# Editing a nanobody against an AcrR-family regulator

The target, an AcrR-family DNA-binding transcriptional regulator from Hyphomicrobiales: MSITTRRARSENKKTLLREESVRRLTASAVRLIVEKGYHASTLQEIADGAGLTKGAIFFYFDSKENLLLNILDRAEMEIVDTLIEHLDTLQTTAAEKIAAFFRFTSQQGISRPYELLCLIKMSIEGRNSTELADKRVYQIYERIRGKLEEIVREGKSTGEFAPSLPSSEFASVIIAMHDGMMLEWHRRGKDIDGKILVRTVWKTILNGVVVKQPTEDDRATGRN

The starting nanobody: EVQLVESGGGLVEAGGSLRLSCVASGLTFSRYDMAWFRQVPGQEREFVSHISVYGSIIYYADSVKGRFTISRDNAKNAMYLQMNELKPDDTAVYYCAAQRFRGGIITRPEEADFWGQGTQVTVSS

Predicted starting complex, target first:
């Protein structure tokens, strides 16, 4: 058998039904995890929110843990992989790459509002829930932090950022500011302009680290 | 053009081991769930094992659980099947299958988007 084989048209209809069912189950689960937590979200509630049965969850995922791992895998593939590919193709300054990080992730927060929040929620709740989910969340965040640290080191090597800037800690500051921004946006909803919030956050970060003529206070702190 | 190329098949005595490889090209490997199926002439393809895009979800058919181990290396665009304690009943053509990530486990042949050409495994008694 030398070629890729596609199935008959009736199998295509089954594939589309499966995709829709999986999509509805994962969307219901993500929303419930964000709203009330992983442990508090029952399989019955998830199925009800999707307009399906608990049997469908077992059929597609085999377990609640696999459903959660699937949600994390989807978030990594659709958000993190895409983000890293985007940043890797940019031919620009380190500061612009950091701005691009915030622009990309804010667009993801608009198009899929619960997925980033779910990742944040599971970074706390997952520590006590499942060893596999906790490990996956840690790996996802480490990929993001590692990429940001790489960008910070690039900016130091080109003189854009001060050589004394602690690269690892600053990468963590970027993540902390991003996650805090997403939580604030969620809390405020329509009471805050998300586009202005995003821009304010990354401009604040960059104004604190892009090399300028030092002031007397800057020299006194020993940090620039 | 998507290609899945299996290798590592052969003739082995019962109780022996083989390691199958599937190398993928023409697709973004990290965006595909992967699976192994096997087929005996005159029968439908039978599910063997599934591994998700980042390797976090692994599933085995009951007949191979504990004897076979699936793994993947996304940097090498490769999936592997370590087959231990082989039995004559494991004799089949083994196929690599890929499905673009949509969630769930690949357990039926119609769920695969792409197939390899297969590699023969023959277990003598």
């Amino acid at each position: 058998m030398s070629i890729t084989t596609r199935r008959a048209r009736s199998e295509n209809k089954k594939t589309l039904l499966r995709e829709e069912s999986v999509r509805r189950l994962t969307a219901s689960a993500v929303r419930l995890i964000v709203e009330k937590g992983y442990h508090a979200s029952t399989l019955q509630e998830i199925a009800d929110g999707a307009g399906l049965t608990k049997g469908a969850i077992f059929f597609y995922f085999d377990s609640k843990e696999n459903l959660l791992l699937n949600i994390l895998d989807r978030a990594e593939m659709e958000i993190v992989d895409t983000l890293i590919e985007h940043l890797d193709t940019l031919q620009t300054t380190a500061a612009e790459k950091i701005a691009a990080f915030f622009r990309f992730t804010s667009q993801q927060g608009i198009s899929r509002p619960y997925e980033l929040l779910c990742l944040i929620k599971m970074s706390i709740e997952g520590r006590n829930s499942t060893e596999l989910a906790d490990k996956r969340v840690y790996q996802i965040y480490e990929r993001i932090r590692g990429k940001l640290e790489e960008i910070v080191r690039e900016g130091k090597s080109t003189g854009e950022f001060a050589p004394s800037l602690p690269s690892s800690e600053f990468a963590s500051v970027i993540i902390a500011m991003h996650d805090g921004m997403m939580l604030e946006w969620h809390r405020r909803g329509k009471d805050i302009d998300g586009k202005i919030l995003v821009r304010t956050v990354w401009k604040t970060i960059l104004n604190g680290v892009v090399v300028k003529q030092p002031t007397e206070d800057d020299r006194a702190t020993g940090r620039n | 053009e998507v290609q899945l190329v299996e290798s590592g098949g052969g003739l082995v005595e019962a109780g022996g081991s083989l390691r199958l490889s599937c190398v993928a090209s023409g697709l973004t490997f990290s965006r595909y769930d992967m699976a192994w199926f096997r087929q005996v002439p005159g029968q439908e393809r039978e599910f063997v094992s599934h591994i998700s895009v980042y390797g976090s979800i692994i599933y085995y058919a009951d007949s191979v659980k504990g004897r076979f181990t699936i793994s993947r290396d996304n940097a090498k665009n490769a999936m592997y099947l370590q087959m231990n304690e082989l039995k004559p009943d494991d004799t089949a053509v083994y196929y690599c299958a890929a499905q673009r990530f949509r969630g769930g486990i690949i357990t039926r042949p119609e769920e695969a988007d792409f197939w390899g050409q297969g590699t023969q495994v023959t277990v003598s008694s």

The site is mostly helical. The binder's CDR2 lies against an acidic stretch of the target, around Asp73, Glu76 and Asp81, with Met77 and Arg136 alongside. CDR3 reaches from target Met77 across to Arg18, Glu19 and Tyr60. Residues are numbered sequentially along each chain, not by an antibody scheme.

Every structure and change in binding here is computed, not measured. Each variant edits the binder and is compared with the incumbent, the best design so far.

## 1. Ile106Leu/Glu111Phe

Problem: Does Ile106Leu/Glu111Phe do anything to binding at all?

Solution: Yes, it is predicted to strengthen it, and this variant becomes the incumbent. In CDR3, Glu111 formed a salt bridge with target Arg18. Phe111 instead packs against Arg18, Phe59 and Tyr60 of the target, and hydrogen-bonds to Arg18 through its backbone. Burying a ring may be worth more than an exposed ion pair. Position 106 makes no lasting contact either way, but its contribution cannot be separated out.

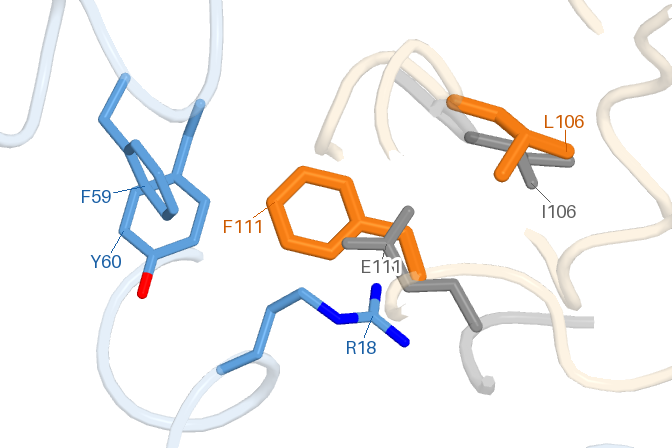
Glu111Phe and Ile106Leu near target Arg18, Phe59 and Tyr60, with old side chains gray, new ones orange and target residues blue. These views use one predicted model apiece and draw its polar contacts as dashes; the description keeps to bonds found in a majority of the models.

## 2. Tyr54Arg/Phe111Leu

Problem: How would Tyr54Arg/Phe111Leu change engagement with the target?

Solution: It is predicted to weaken it greatly. Tyr54, in CDR2, rests on target Asp73, Glu76, Met77 and Arg136, and hydrogen-bonds to Asp81 and the Met77 backbone. Arginine forms salt bridges with Glu76 and Asp81, but gives up most of that packing and approaches the target's like-charged Arg143. Leu111 also lets go of target Arg18.

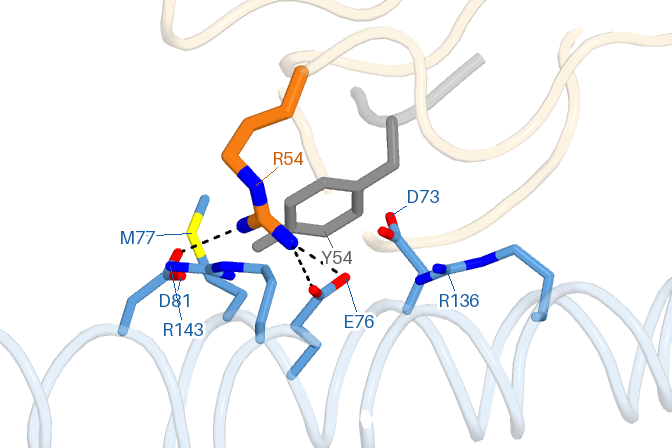
Tyr54Arg near target Glu76, Asp81 and Arg143.

## 3. Tyr54Arg/Arg102Val

Problem: How does the Tyr54Arg/Arg102Val variant bind compared with the incumbent?

Solution: About equally in the prediction, so the incumbent stays. Arg54 again pairs with target Glu76 and Asp81. In CDR3, Val102 gives up arginine's salt bridge to target Glu19 but packs on Glu19 and Val22, while binder Phe111 gains target Lys14 and Thr15. These gains may offset a cost at position 54.

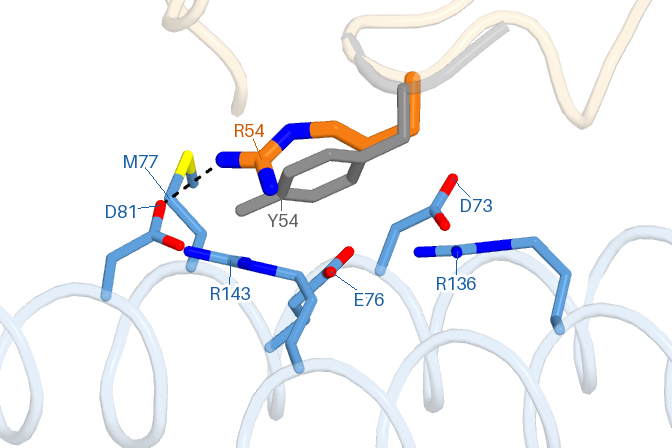
Tyr54Arg among target Asp73, Glu76, Asp81 and Arg136.

## 4. Tyr54Arg/Phe101Leu

Problem: Does Tyr54Arg/Phe101Leu make any difference to binding?

Solution: Yes, modelled binding weakens. Phe101, in CDR3, covers target Asn70, Asp73, Arg74 and Met77, and the smaller leucine no longer reaches Asn70. Arg54 makes its salt bridges but sits close to both Arg136 and Arg143 of the target, where repulsion may erode their value.

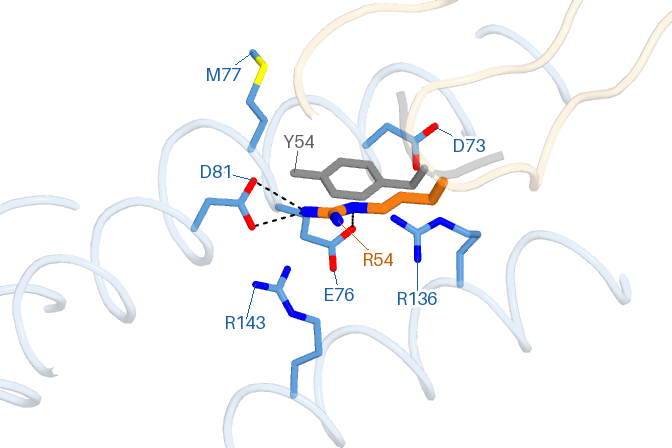
Tyr54Arg with target Glu76, Asp81, Arg136 and Arg143.

## 5. Phe101Asp/Arg102Val

Problem: What would Phe101Asp/Arg102Val do to engagement?

Solution: It is expected to weaken it. Asp101 gains a backbone hydrogen bond to target Arg74, but of the ring's packing partners it keeps only Met77. Val102 loses arginine's salt bridge to target Glu19 and its backbone bond to Arg74. Since Val102 also appears in a neutral variant, suspicion falls on putting a small acid where a ring lay near target Asp73.

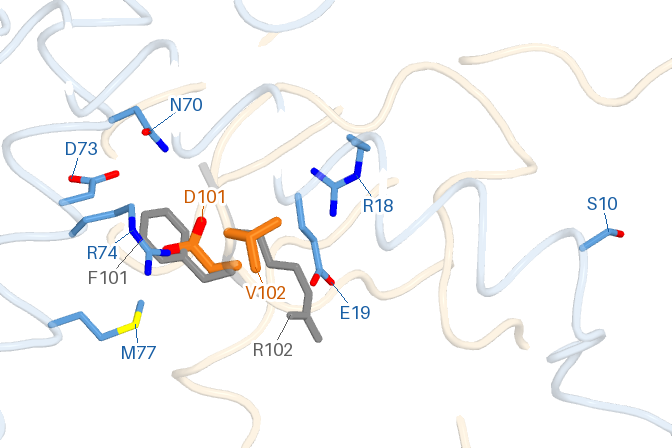
Arg102Val and Phe101Asp near target Glu19, Asp73, Arg74 and Met77.

## 6. Tyr54Phe/Ile57Glu

Problem: How does Tyr54Phe/Ile57Glu compare with the incumbent?

Solution: It is predicted to bind far more weakly. No reliable pose emerges, so the new contacts are unknown. Phenylalanine lacks the hydroxyl that tyrosine uses for hydrogen bonding, and glutamate puts a charge where CDR2's Ile57 lay against target Asn66, Leu69 and Asn70. Either could be costly.

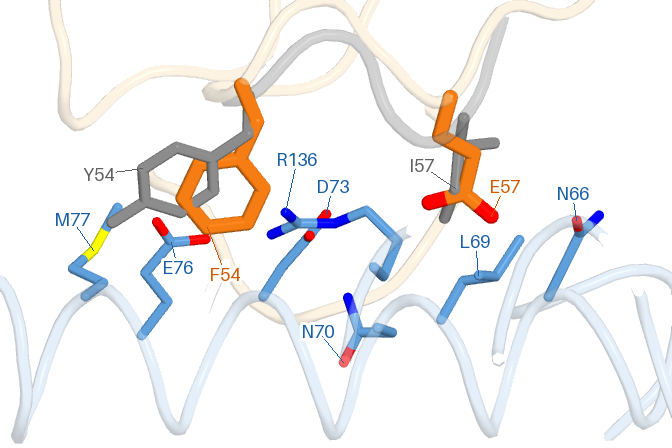
Tyr54Phe and Ile57Glu laid onto the earlier design's pose, near target Asn66, Leu69, Asn70 and Met77.

## 7. Arg102Ser/Phe114Pro

Problem: Does Arg102Ser/Phe114Pro affect binding at all?

Solution: Yes, computed binding strengthens, and both edits join the incumbent. Ser102 surrenders the salt bridge to target Glu19 and only grazes the surface, while position 114, also in CDR3, has no stable contact before or after. These contacts do not explain the gain, but the loop may settle differently. Binder Ile105 gains a backbone hydrogen bond to target Arg18, and Phe111 trades target Phe59 and Tyr60 for Lys14 and Thr15.

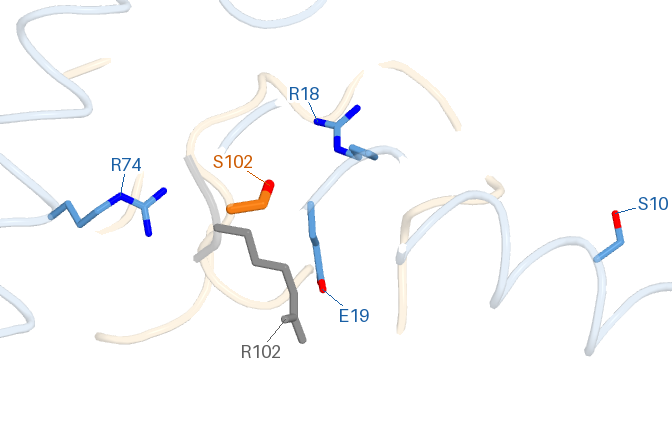
Arg102Ser near target Arg18, Glu19 and Arg74.

## 8. Tyr54Lys/Phe111Arg

Problem: How would Tyr54Lys/Phe111Arg alter engagement?

Solution: The prediction is weaker engagement. Lys54 keeps much of tyrosine's packing and forms a salt bridge with target Asp81, but loses the bond to the Met77 backbone and nears Arg143. Arg111 lies against target Arg18. Both edits thus place a positive charge beside another, a plausible penalty.

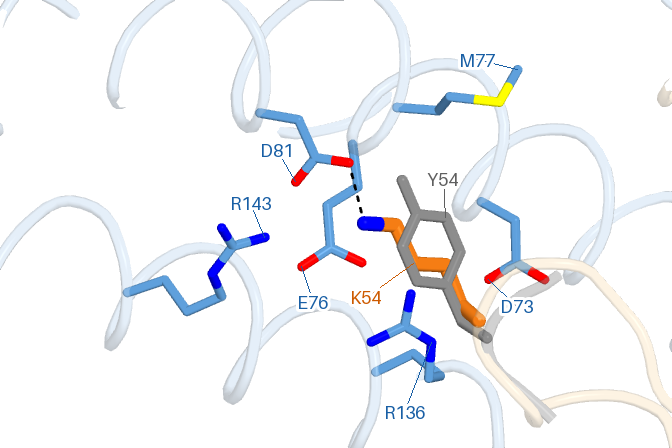
Tyr54Lys near target Met77, Asp81 and Arg143.

## 9. Tyr54Trp/Phe111Met

Problem: How does the Tyr54Trp/Phe111Met variant bind relative to the incumbent?

Solution: Far more weakly, by prediction. Trp54 hydrogen-bonds to target Glu76, but loses Met77 and tyrosine's bond to Asp81. Met111 touches target Arg18 and Phe59, leaving Lys14 and Thr15. Staying hydrophobic at both positions is apparently not enough.

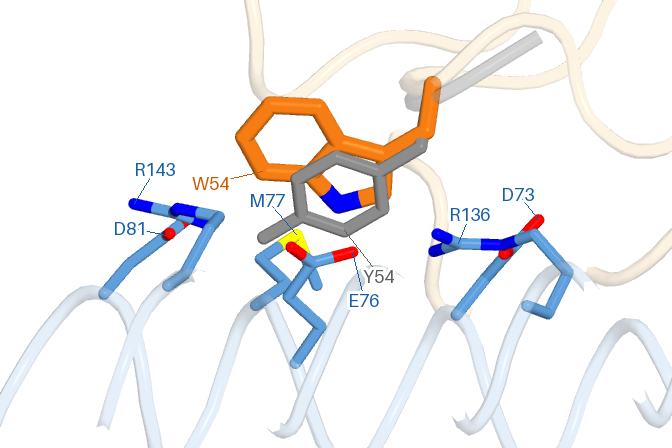
Tyr54Trp among target Asp73, Glu76, Asp81 and Arg136.

## 10. Tyr54Val/Gly104Phe

Problem: Does Tyr54Val/Gly104Phe change binding?

Solution: Yes, predicted binding drops sharply. The short Val54 reaches only target Arg136. In CDR3, Phe104 packs on target Arg18, Val22 and Tyr60 but loses glycine's backbone bond to Arg18. Whatever the new ring adds, it seems unable to cover these losses.

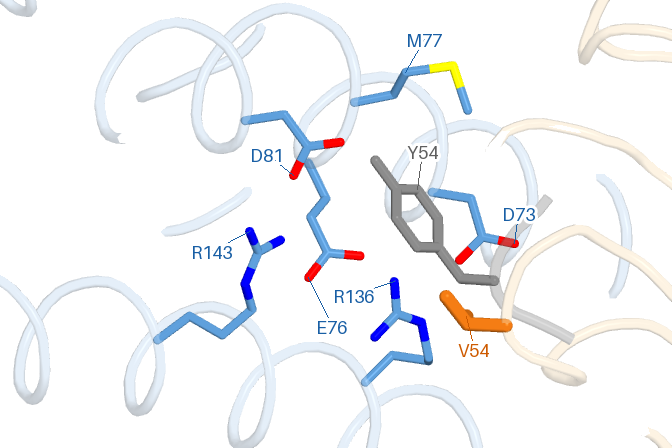
Tyr54Val with target Met77, Asp81 and Arg136.

## 11. Tyr54Arg/Phe111Leu with Ser102 and Pro114

Problem: How would Tyr54Arg/Phe111Leu change engagement on the present incumbent?

Solution: It is again predicted to weaken it greatly. Arg54 pairs with target Glu76 and Asp81 but loses Met77, and Leu111 keeps only target Arg18. Arg54 gave milder outcomes when Phe111 was retained, which suggests that this ring matters, although those variants carried other edits.

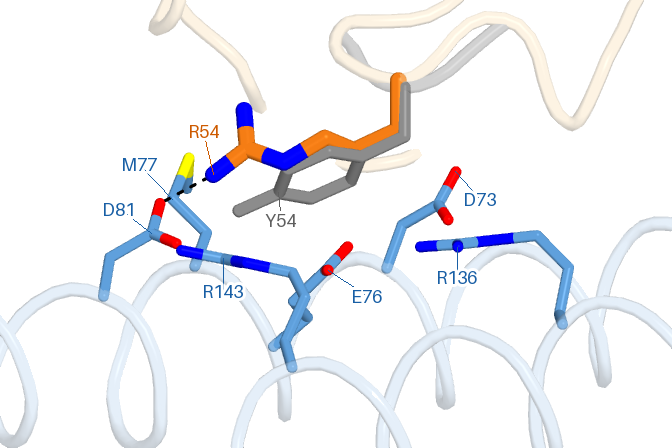
Tyr54Arg beside target Glu76, Met77, Asp81 and Arg143.

## 12. Tyr54Trp/Gly103Asn

Problem: How does Tyr54Trp/Gly103Asn bind next to the incumbent?

Solution: More weakly in the model. Trp54 packs on the same target residues as tyrosine but makes neither of its hydrogen bonds. In CDR3, Gly103 only brushed the target, whereas Asn103 gains a backbone bond to target Arg18. That and new bonds from binder Ser102 apparently fail to compensate.

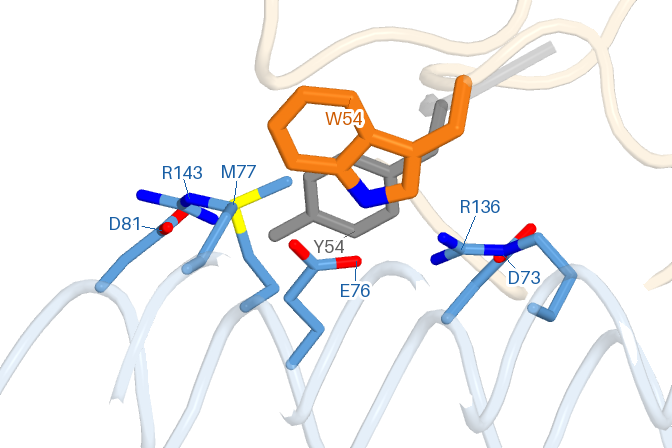
Tyr54Trp among target Asp73, Glu76, Met77 and Arg136.

## 13. Ser52Asp/Gly103Ser

Problem: Does Ser52Asp/Gly103Ser do anything to binding?

Solution: Yes, it is predicted to weaken it substantially. Ser52, in CDR2, hydrogen-bonds to target Asp73. Aspartate, probably repelled by that acid, pairs with target Arg136 instead. The pose shifts, Ser103 meets target Phe61, and binder Val53 and Tyr54 both lose their hold on Asp73.

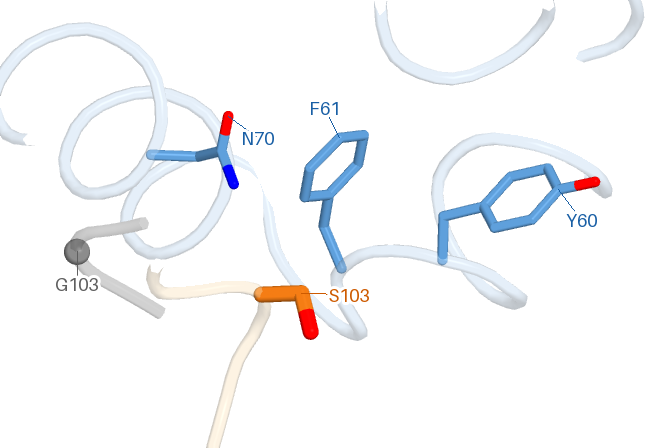
Gly103Ser near target Tyr60, Phe61 and Asn70, with the old binder laid onto the new pose.

## 14. Tyr54Phe/Phe111Ile

Problem: What would Tyr54Phe/Phe111Ile do to engagement?

Solution: Computed engagement becomes much weaker. Phe54 retains tyrosine's packing but not its hydrogen bonds to target Asp81 and the Met77 backbone. Ile111 touches target Arg18 without reaching Lys14 or Thr15. The lost hydroxyl and the lost ring may both contribute.

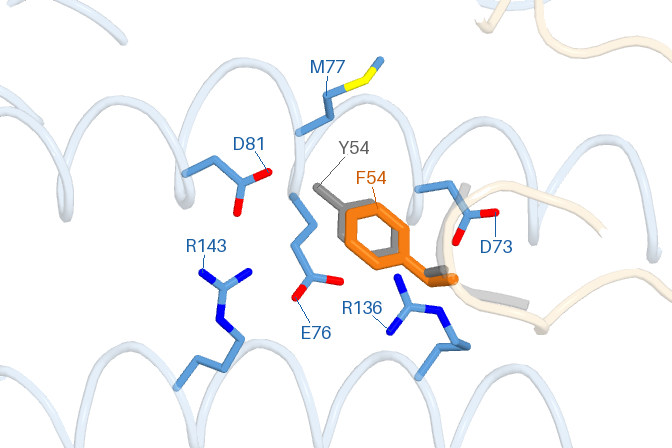
Tyr54Phe near target Asp73, Met77 and Asp81.

## 15. Arg100Asp/Gly103Phe

Problem: How does the Arg100Asp/Gly103Phe variant compare with the incumbent?

Solution: It is expected to bind more weakly. Arg100, in CDR3, forms a salt bridge with target Glu19, whereas the like-charged Asp100 finds no lasting partner. Phe103 adds packing on target Thr15, Arg18 and Glu19, but binder Ser52 loses target Asp73. The extra bulk may disturb the fit elsewhere.

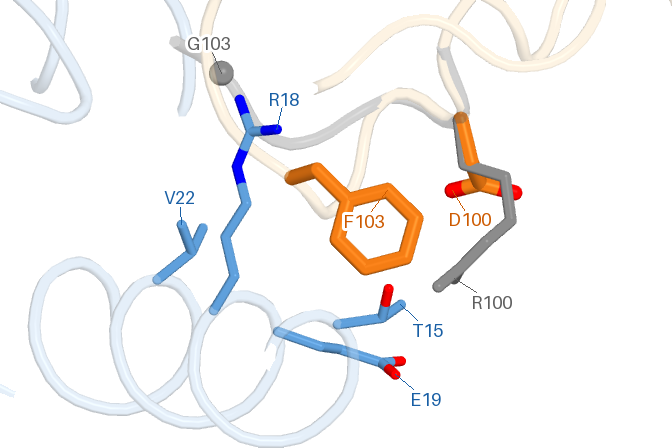
Gly103Phe and Arg100Asp near target Thr15, Arg18 and Glu19, with the old binder laid onto the new pose.

## 16. Ser52Tyr/Tyr54Phe

Problem: Does Ser52Tyr/Tyr54Phe have any effect on binding?

Solution: Yes, modelled binding is far weaker. Tyr52 packs on target Asn70 instead of bonding to Asp73, and Phe54 loses target Arg136 along with tyrosine's hydrogen bonds. CDR2 seems to need those polar anchors more than another ring.

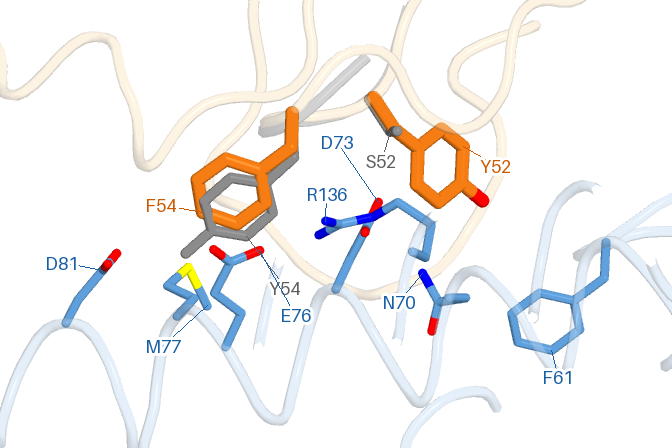
Tyr54Phe and Ser52Tyr near target Asn70, Asp73, Met77 and Asp81.

## 17. Phe101Glu/Gly103Asn

Problem: How would Phe101Glu/Gly103Asn change engagement?

Solution: It is predicted to weaken it markedly. Glu101 packs only on target Met77, abandoning Asn70, Asp73 and Arg74. Asn103 hydrogen-bonds to target Arg18 and Arg74, seemingly too little in return. As with aspartate, an acid appears to be a poor substitute for this ring.

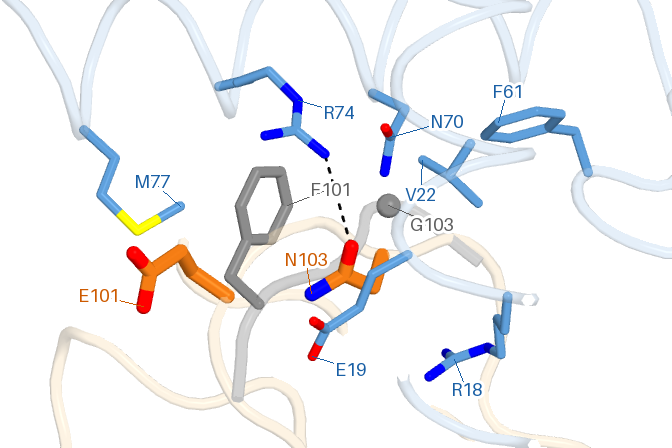
Gly103Asn and Phe101Glu near target Arg18, Asn70, Arg74 and Met77.

## What this target wants

The best design is variant 7, carrying Arg102Ser/Ile106Leu/Glu111Phe/Phe114Pro. It is predicted to bind far better than the start, with a confidently modelled interface.

Its sequence: EVQLVESGGGLVEAGGSLRLSCVASGLTFSRYDMAWFRQVPGQEREFVSHISVYGSIIYYADSVKGRFTISRDNAKNAMYLQMNELKPDDTAVYYCAAQRFSGGILTRPEFADPWGQGTQVTVSS

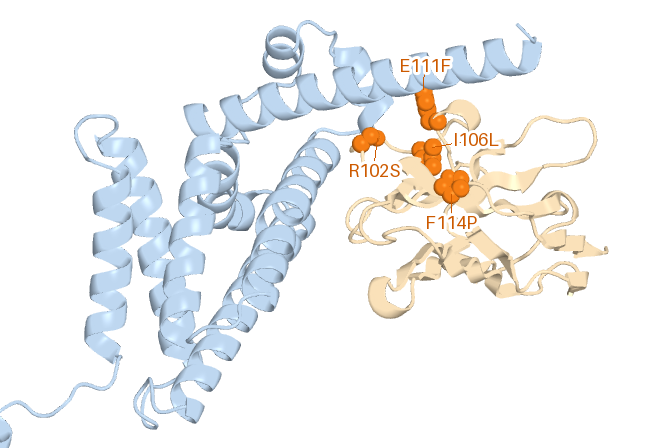
The final complex, with the target pale blue, the binder pale orange and side chains that differ from the start as orange spheres.

Because the edits came in pairs, lessons about single positions are inferences. In CDR2, the predictions favor Tyr54, whose ring packs around target Met77 while it hydrogen-bonds to Asp81 and the Met77 backbone. No variant replacing it comes out ahead, and at best one ties. They also favor a small hydrogen-bond donor at 52, facing target Asp73, and a hydrophobic side chain at 57, against target Leu69.

In CDR3, they favor phenylalanine at 101, over target Arg74 and Met77, and at 111, against target Lys14, Thr15 and Arg18. Arg100 supplies a partner for target Glu19, position 102 can be small, and glycines at 103 and 104 fare better than the variants that replace them.

The predictions argue against acids at binder positions 52, 57, 100 and 101, a positive charge beside target Arg18, and trading a well-packed ring for salt bridges near target Arg136 and Arg143.